Designing a minibinder against phosphinothricin N-acetyltransferase

How can a small protein grip a surface that is part exposed backbone, part hydrocarbon and part charge? This site on bacterial phosphinothricin N-acetyltransferase poses that problem. The N-terminal strand offers backbone groups that need well-aligned hydrogen-bond partners, while the neighbouring helices mix glycine and alanine with larger nonpolar residues, glutamate and arginines. Whatever covers this surface displaces water and must compensate for the interactions lost.

Target sequence: MSLILRPASAADASAIARIYAHAVLHGTATFETLPPSEDEMRGRLAELQAAGLPWLAAEGPDGLLGYAYAGLYRMRAAYRSTLETSIYVAPEAQGRGVGGALLEALIAACARLDARQLVAVIAHPGSEASVALHARFGFVQAGRLTAVGFKHGRWLDTLLMQRDLGQGATSEPTRI

Starting binder, 69 residues: MKKTRKELIKELREYGYIVRKVKRDGRAPMWFFPPADAESLIYHVLIDPTDETLIEFLEEKIEEYKANN

Predicted complex (target, then binder):
């Protein structure tokens, strides 16, 4: 399968909103319960990119197959070198390596920004594929928060996975 | 005359292209072709390509380089 991995643009907002809406309505990869509009997703994209943070799209022959982005893990200033990664793959494109391609490119984009830690927050149960994917890219399980979400009539945990980047904690950060 | 995959990769790298293979446990590798310009985020990726598909892509990239240089 041939993909182009590229920065997302405003023109991608419709496809991003469609992919995200499926995850909102039918899965646990996000704890949002009402699908955001196309305009709201366009705004999130613009806000992230205005902050200099990466939002990547995976374009296949017949349209967008998925997207990934990295945002600040937490807002307080001491967290500026830690990013949280998010990956969404269209249902029709799952199990075909798109998530791995996106994660590889996103890690590279975060390394160019001199991010020093990446965190993935993964809903549980039903997370085995995402855990395996992140483990293949050097993430290790850092913790589990039990019963922190409620969706689809049940309590859900989050699994925290983490990897370092670049010089990690061995030198002073360069991010503001 | 047919060049091998190894010869095509070597030639493309001599032209300044990055050719990176990412190995995945229990799966065929992904081939990443990031641009040489570090500011570009446009990547071409071949997921689980046949040898023929990979060779064809490498040949196309070499021809593109020669046409522009």
């Amino acid at each position: 399968m041939s993909l182009i991995l590229r920065p997302a643009s405003a023109a991608d907002a419709s496809a991003i909103a469609r992919i995200y809406a499926h995850a909102v309505l039918h899965g646990t990869a996000t704890f949002e319960t009402l699908p955001p509009s196309e305009d709201e997703m366009r705004g999130r994209l613009a806000e992230l990119q205005a902050a200099g943070l990466p939002w990547l799209a995976a374009e296949g022959p017949d349209g967008l197959l998925g997207y990934a982005y990295a945002g600040l893990y937490r807002m307080r200033a001491a967290y500026r070198s830690t990013l949280e990664t998010s990956i969404y793959v269209a249902p029709e494109a799952q199990g075909r390596g798109v998530g791995g391609a996106l994660l590889e490119a996103l890690i590279a984009a975060c390394a160019r920004l001199d991010a020093r830690q990446l965190v993935a927050v993964i809903a549980h149960p039903g997370s085995e594929a995402s855990v395996a994917l992140h483990a293949r890219f050097g993430f290790v399980q850092a913790g589990r928060l039990t019963a922190v979400g409620f969706k689809h009539g049940r309590w859900l945990d989050t699994l925290l996975m983490q990897r370092d980047l670049g010089q990690g904690a061995t030198s002073e950060p360069t991010r503001i | 005359m047919k060049k091998t995959r190894k010869e095509l990769i070597k030639e493309l790298r001599e032209y300044g292209y990055i050719v990176r293979k990412v190995k995945r446990d229990g799966r065929a590798p992904m081939w990443f072709f990031p641009p040489a310009d570090a500011e570009s985020l446009i990547y071409h990726v071949l997921i689980d390509p046949t040898d023929e598909t990979l060779i064809e892509f490498l040949e196309e990239k070499i021809e593109e380089y020669k046409a522009n240089n």

All structures and changes in binding described here come from a computer model's assessment of predicted interfaces, and none is measured. Each mutant is made from the best design so far, the current lead, and compared with it. Replacements are always in the binder.

Mutant 1. R27->I exchanges a positively charged loop residue for a branched hydrocarbon. The starting binder cannot be placed reliably on the target, so R27 has no contacts to describe. Predicted affinity increases greatly, and this mutant becomes the current lead. I27 rests against the target's R136 and F137. An aromatic ring and the aliphatic stem of an arginine make a suitable surface for isoleucine, whereas a second arginine would probably be repelled.

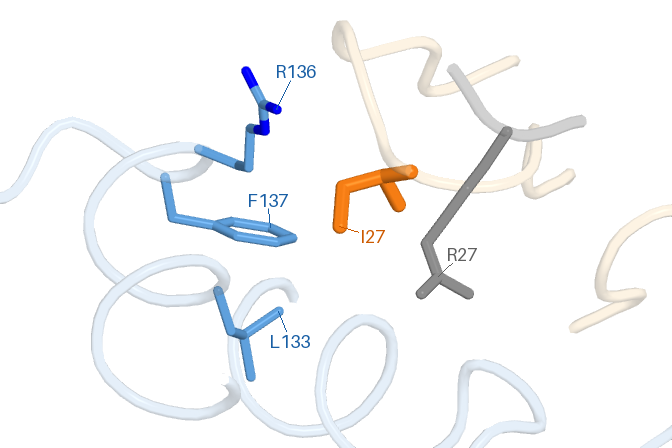
R27->I near target L133, R136 and F137, with the old binder laid onto the new pose, the old side chain gray, the new one orange and target residues blue. These views use one predicted model apiece and draw its polar contacts as dashes; the discussion ignores those that don't recur across predictions.

Mutant 2. I27->R + L46->D introduces charges at the loop position touching target R136 and F137 and at a third-strand position touching target S2. The modelled interaction gets much weaker, and the lead is unchanged. The binder again has no dependable placement. Restoring R27 could account for this by itself, so we learn little about aspartate at 46.

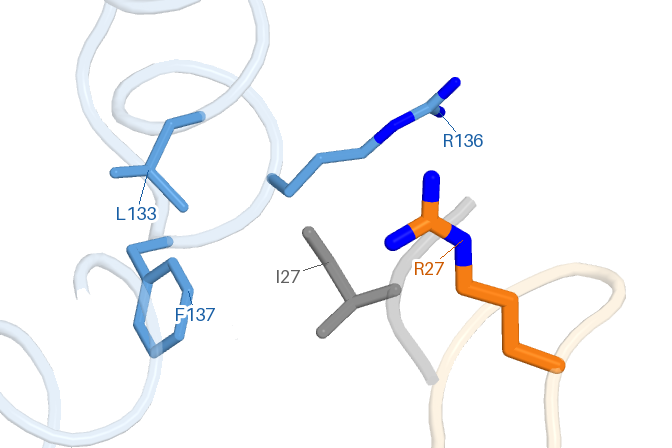
I27->R near target L133, R136 and F137, with the mutant laid onto the earlier design's pose.

Mutant 3. P34->W + L41->I alters a second-strand proline with no consistent target contact and a loop leucine lying against target P7. The result is predicted to bind far more tightly, and both replacements are carried forward. I41 packs against target R112, while W34 finds no lasting partner on the target. Isoleucine may seat the loop better, or removing proline may relieve a constraint on the binder's strand. The pair does not tell us which matters.

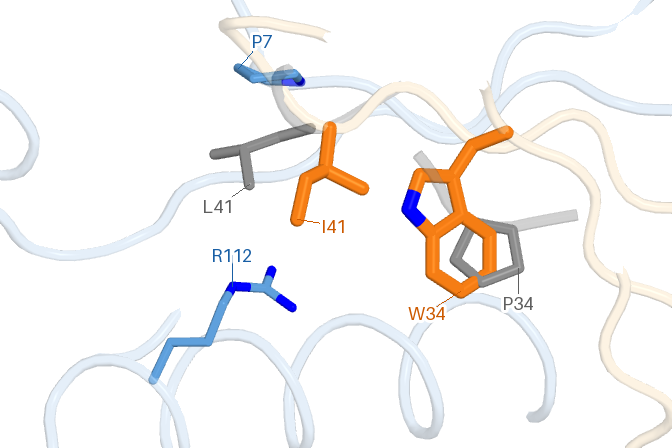
L41->I + P34->W, shown with target P7 and R112.

Mutant 4. P35->K + L54->I changes residues in the second strand and second helix, neither in regular contact with the target. Predicted affinity increases, and this mutant takes over as the current lead. The new side chains also lack steady target contacts, so the interface offers no explanation. An effect on the binder's own fold is possible.

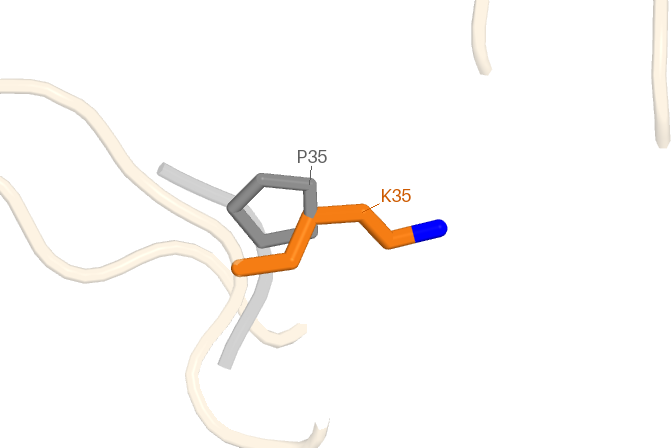
P35->K, with no target residue near enough to be drawn.

Mutant 5. L46->F puts an aromatic ring in place of the leucine that touches target S2. The modelled interaction is essentially unchanged, and the lead keeps leucine. F46 touches the same serine and gains no other partner. A small polar neighbour presumably offers little reward for extra hydrophobic surface.

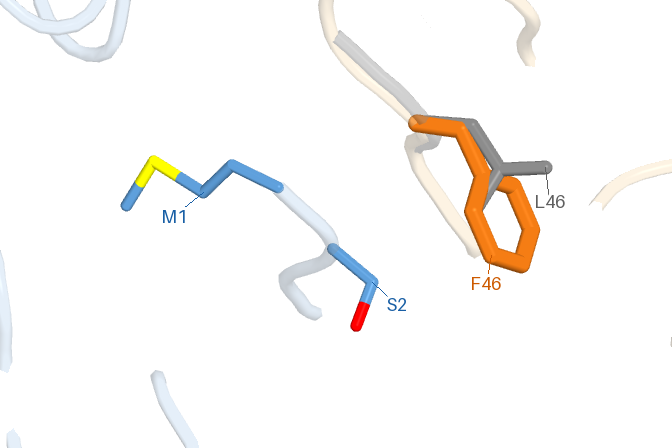
L46->F beside target M1 and S2.

Mutant 6. I27->R + I41->L restores the starting residues where isoleucines meet target R136 and F137, and target R112, respectively. This is expected to be a much weaker binder and is set aside. L41 still reaches R112, but R27 places its positive charge close to R136. The binder's R24 also loses its salt bridge to target E104 and its contact with F137. Repulsion that unsettles the loop is a likely cause, consistent with mutant 1, although leucine may contribute.

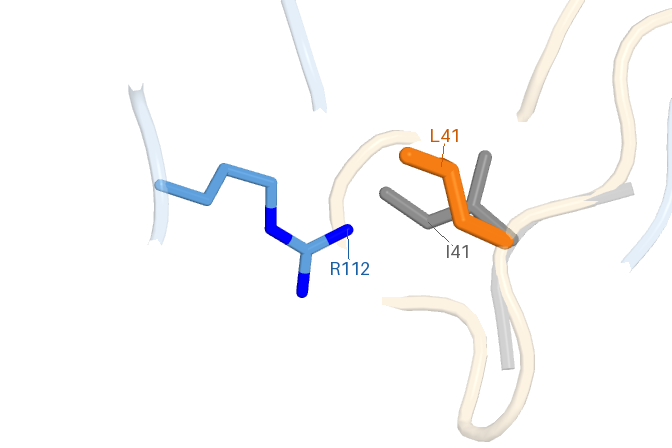
I41->L beside target R112.

Mutant 7. H44->R + V45->S changes the middle of the third strand, which pairs with the target's N-terminal strand. H44 lies against target I4, while V45 makes a backbone hydrogen bond with target L3 and packs on L3 and L5. Predicted affinity decreases, so neither replacement is kept. R44 still touches I4, and S45 retains its bond and contact with L3 but loses L5. The binder's I47 gains a contact with L3. Putting a small hydroxyl side chain beside leucines probably sacrifices hydrophobic packing, though the arginine's share is unknown.

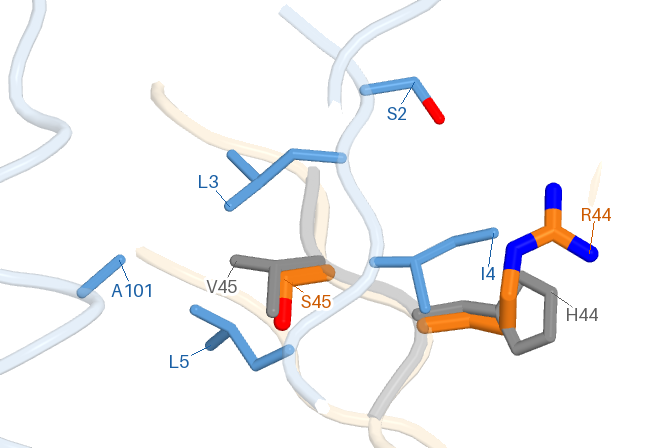
V45->S + H44->R with target S2, L3, I4, L5 and A101.

Mutant 8. M30->Y + I41->G replaces a second-strand methionine lying over target G100 and A101 and removes the side chain that meets target R112. The mutant is predicted to bind far more weakly and is dropped. Y30 keeps the methionine's contacts and adds a hydrogen bond to the backbone of target G97. G41 only grazes target L5, R6 and P7, and the binder's I42 loses target R6. Glycine may loosen this loop, or the rigid tyrosine may fit poorly against the helix.

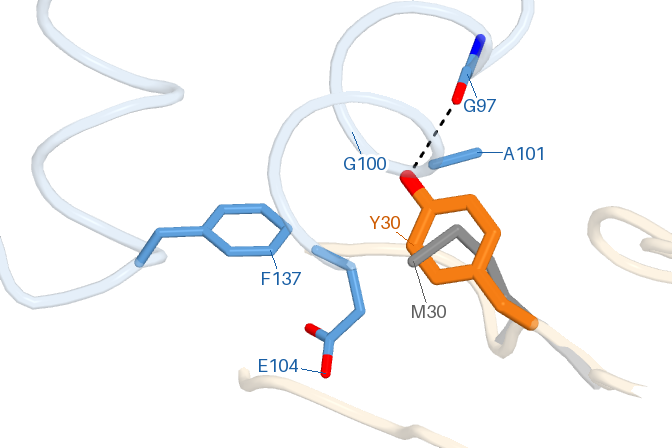
M30->Y with target G97, G100, A101, E104 and F137.

Mutant 9. M30->H changes only the methionine over target G100 and A101. The modelled interaction gets weaker, and methionine stays. H30 hydrogen-bonds to the backbone of target G97 and touches A101, but no longer covers G100. A flexible nonpolar chain probably follows this shallow surface better than a polar ring. Note that a new hydrogen bond need not be a net gain, since both partners give up water to form it.

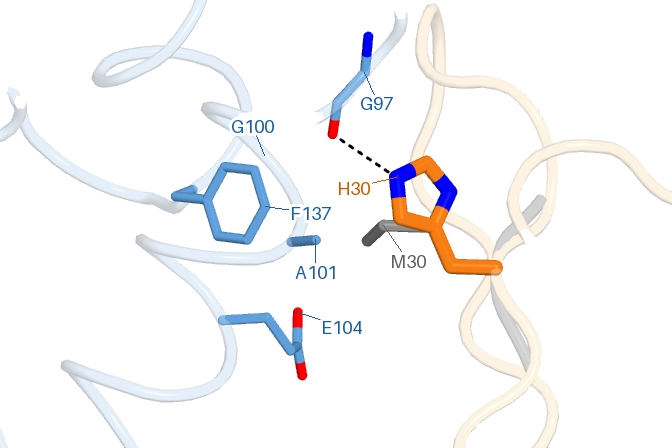
M30->H with target G97, G100, A101, E104 and F137.

Mutant 10. F32->L + I42->L alters a second-strand ring touching target L5, A101 and E104, and a loop residue touching target R6. Predicted affinity decreases sharply, leaving the lead in place. L32 merely brushes E104, L42 shifts to target I4, and the binder's M30 loses target G100. Phenylalanine bridges the target's strand and helix, and leucine appears too small to do the same, though the shift at 42 may also matter.

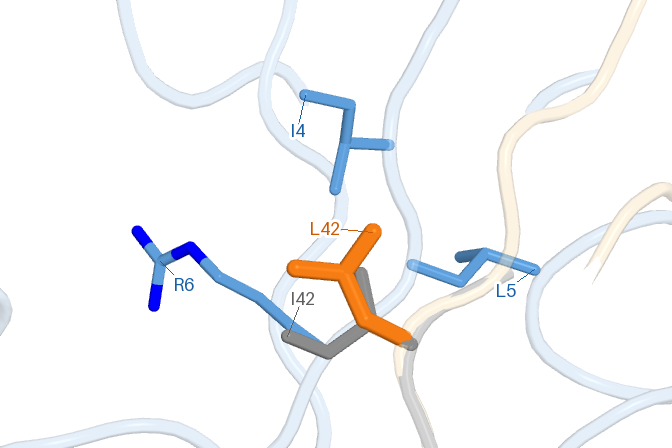
I42->L beside target I4, L5 and R6.

Mutant 11. S40->G + I42->L pairs the same replacement of the residue on target R6 with removal of a serine that just reaches target P7. This is expected to be a weaker binder and is not adopted. G40 has no persistent contact, L42 again moves to target I4, and the binder's I47 picks up target L3. Losing R6 is common to mutants 10 and 11 and may hurt both. The larger decrease in mutant 10 suggests an additional cost from F32->L.

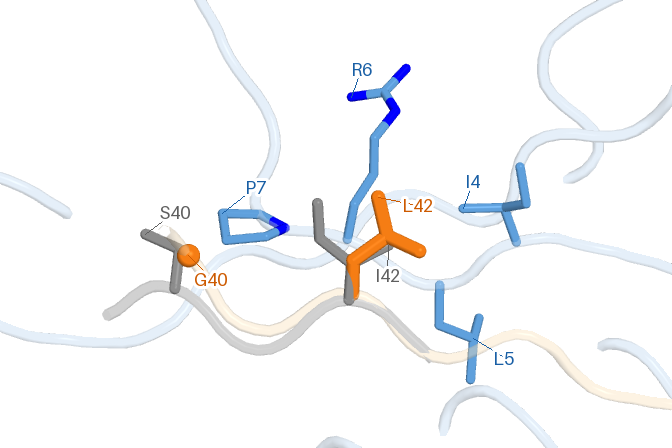
I42->L + S40->G with target I4, L5, R6 and P7.

Mutant 12. L46->H places a polar ring at the position touching target S2. Predicted affinity stays about level, and the lead is retained. H46 forms a hydrogen bond to S2, which may simply substitute for bonds to water. Since leucine, phenylalanine and histidine perform similarly, this position appears tolerant.

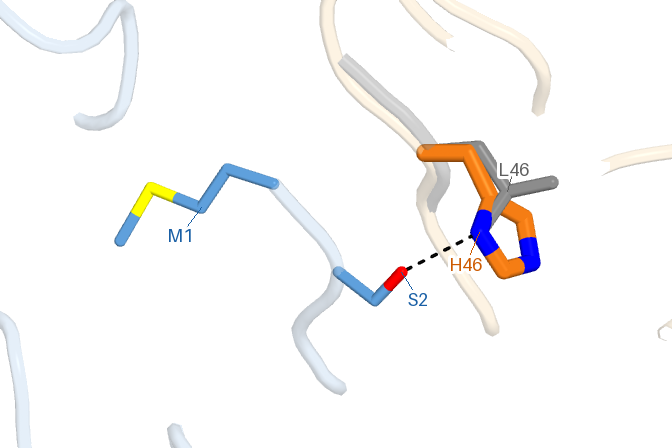
L46->H beside target M1 and S2.

Mutant 13. I42->Y + I47->L changes the residue on target R6 and a third-strand residue that touches target M1 and G97 while pairing with the backbone of M1. The mutant is predicted to bind about as tightly as the current lead, which stays. Y42 keeps R6 and adds target I4. L47 preserves the isoleucine's interactions and adds target L3 and V98, while the binder's I41 trades target R112 for target L56. Gains and losses may cancel here, and more contacts do not guarantee a better prediction.

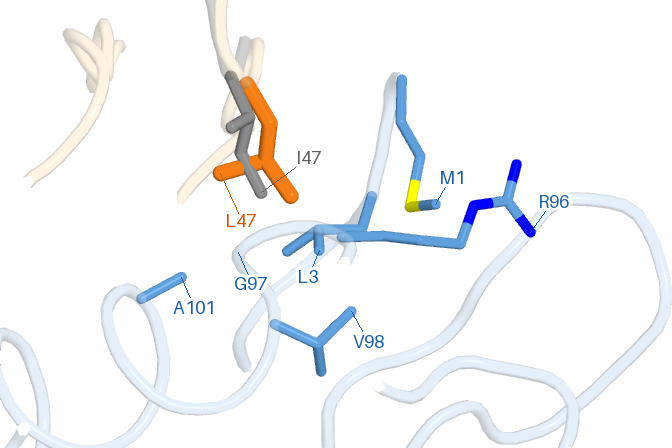
I47->L with target M1, L3, R96, G97, V98 and A101.

Mutant 14. G26->W + I47->F enlarges a loop glycine that scarcely reaches target R136 and the isoleucine on target M1 and G97. The modelled interaction gets far weaker, and both replacements are discarded. W26 packs against R136, but the binder's R24 and I27 both lose target F137. F47 retains the earlier interactions and adds target L3 and A101. Tryptophan may distort a loop that relies on glycine's conformational freedom, although crowding by F47 cannot be excluded.

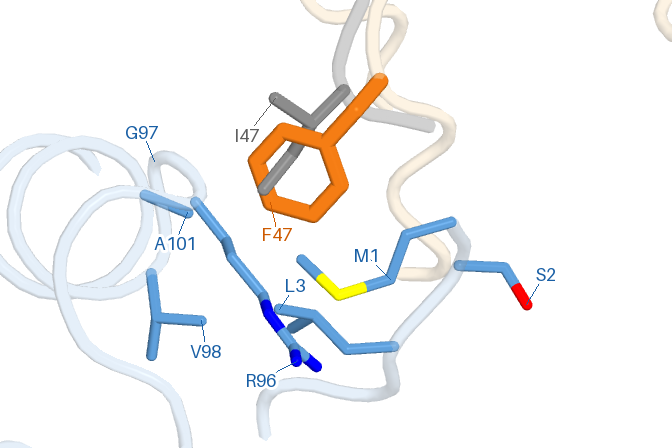
I47->F with target M1, S2, L3, R96, G97, V98 and A101.

Mutant 15. R24->K + Y43->E changes residues with both polar and nonpolar roles. R24 forms a salt bridge with target E104 and touches F137. Y43, in the third strand, pairs with the backbone of target L5, packs on L5 and A105, and hydrogen-bonds to R112. Predicted affinity decreases, and the lead stands. K24 keeps F137 but loses the salt bridge, while E43 keeps only the backbone bond. Either loss could be responsible. A suitable charge apparently needs suitable geometry too, since neither new residue pairs with the opposite charge nearby.

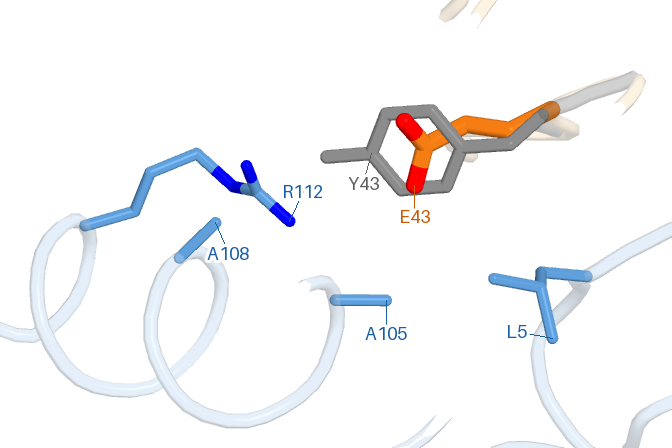
Y43->E with target L5, A105, A108 and R112.

Mutant 16. I41->G removes the side chain on target R112, this time alone. The mutant is predicted to bind more weakly, so isoleucine remains. G41 makes only glancing contact with target L5, R6 and P7, and a new hydrogen bond from the backbone of binder G26 to target R136 does not compensate. Lost packing and greater loop flexibility are plausible causes. The decrease is smaller than in mutant 8, suggesting that M30->Y adds its own penalty there.

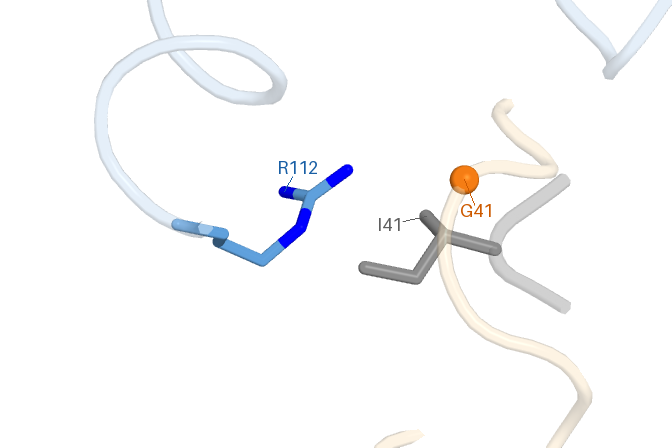
I41->G beside target R112.

The best design overall is mutant 4, carrying R27->I + P34->W + P35->K + L41->I + L54->I. It has a confidently modelled interface and is predicted to bind far more tightly than the starting binder.

Final sequence: MKKTRKELIKELREYGYIVRKVKRDGIAPMWFFWKADAESIIYHVLIDPTDETIIEFLEEKIEEYKANN

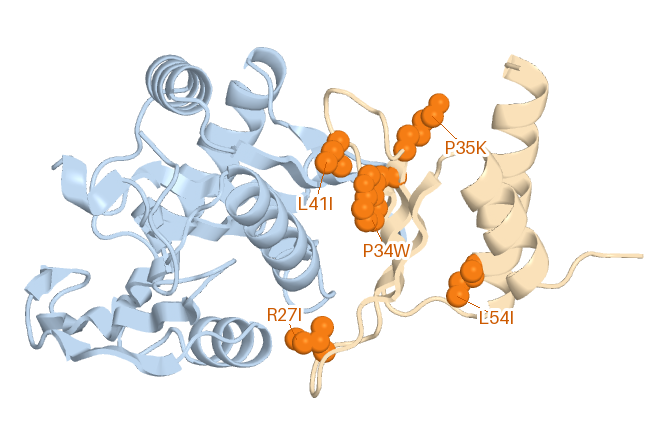
The final complex, with the target pale blue, the binder pale orange and the side chains that differ from the start as orange spheres.

What does this target want? The predictions favor a binder strand whose positions 43, 45 and 47 pair with the backbone of target L5, L3 and M1. They favor tyrosine at 43, reaching target A105 and R112, with aliphatic side chains at 45 and 47, while 46 accepts varied chemistry. Over the target's helix, they favor flexible methionine at 30 and phenylalanine at 32, although the evidence for 32, 43 and 45 comes from paired replacements.

In the binder's loops, the predictions favor isoleucine at 27 against target R136 and F137, isoleucine at 41 against target R112, and a residue at 42 that retains target R6. Arginine at 24 pairs with target E104. The binder's R20 and V22 also meet E104, and the backbone of its D25 bonds to target R136, but these positions are untested.

The clearest things to avoid are arginine at 27, glycine at 41 and histidine at 30. With less certainty, the predictions also disfavor tyrosine at 30, leucine at 42, bulk at 26, and smaller side chains at 32, 43 and 45.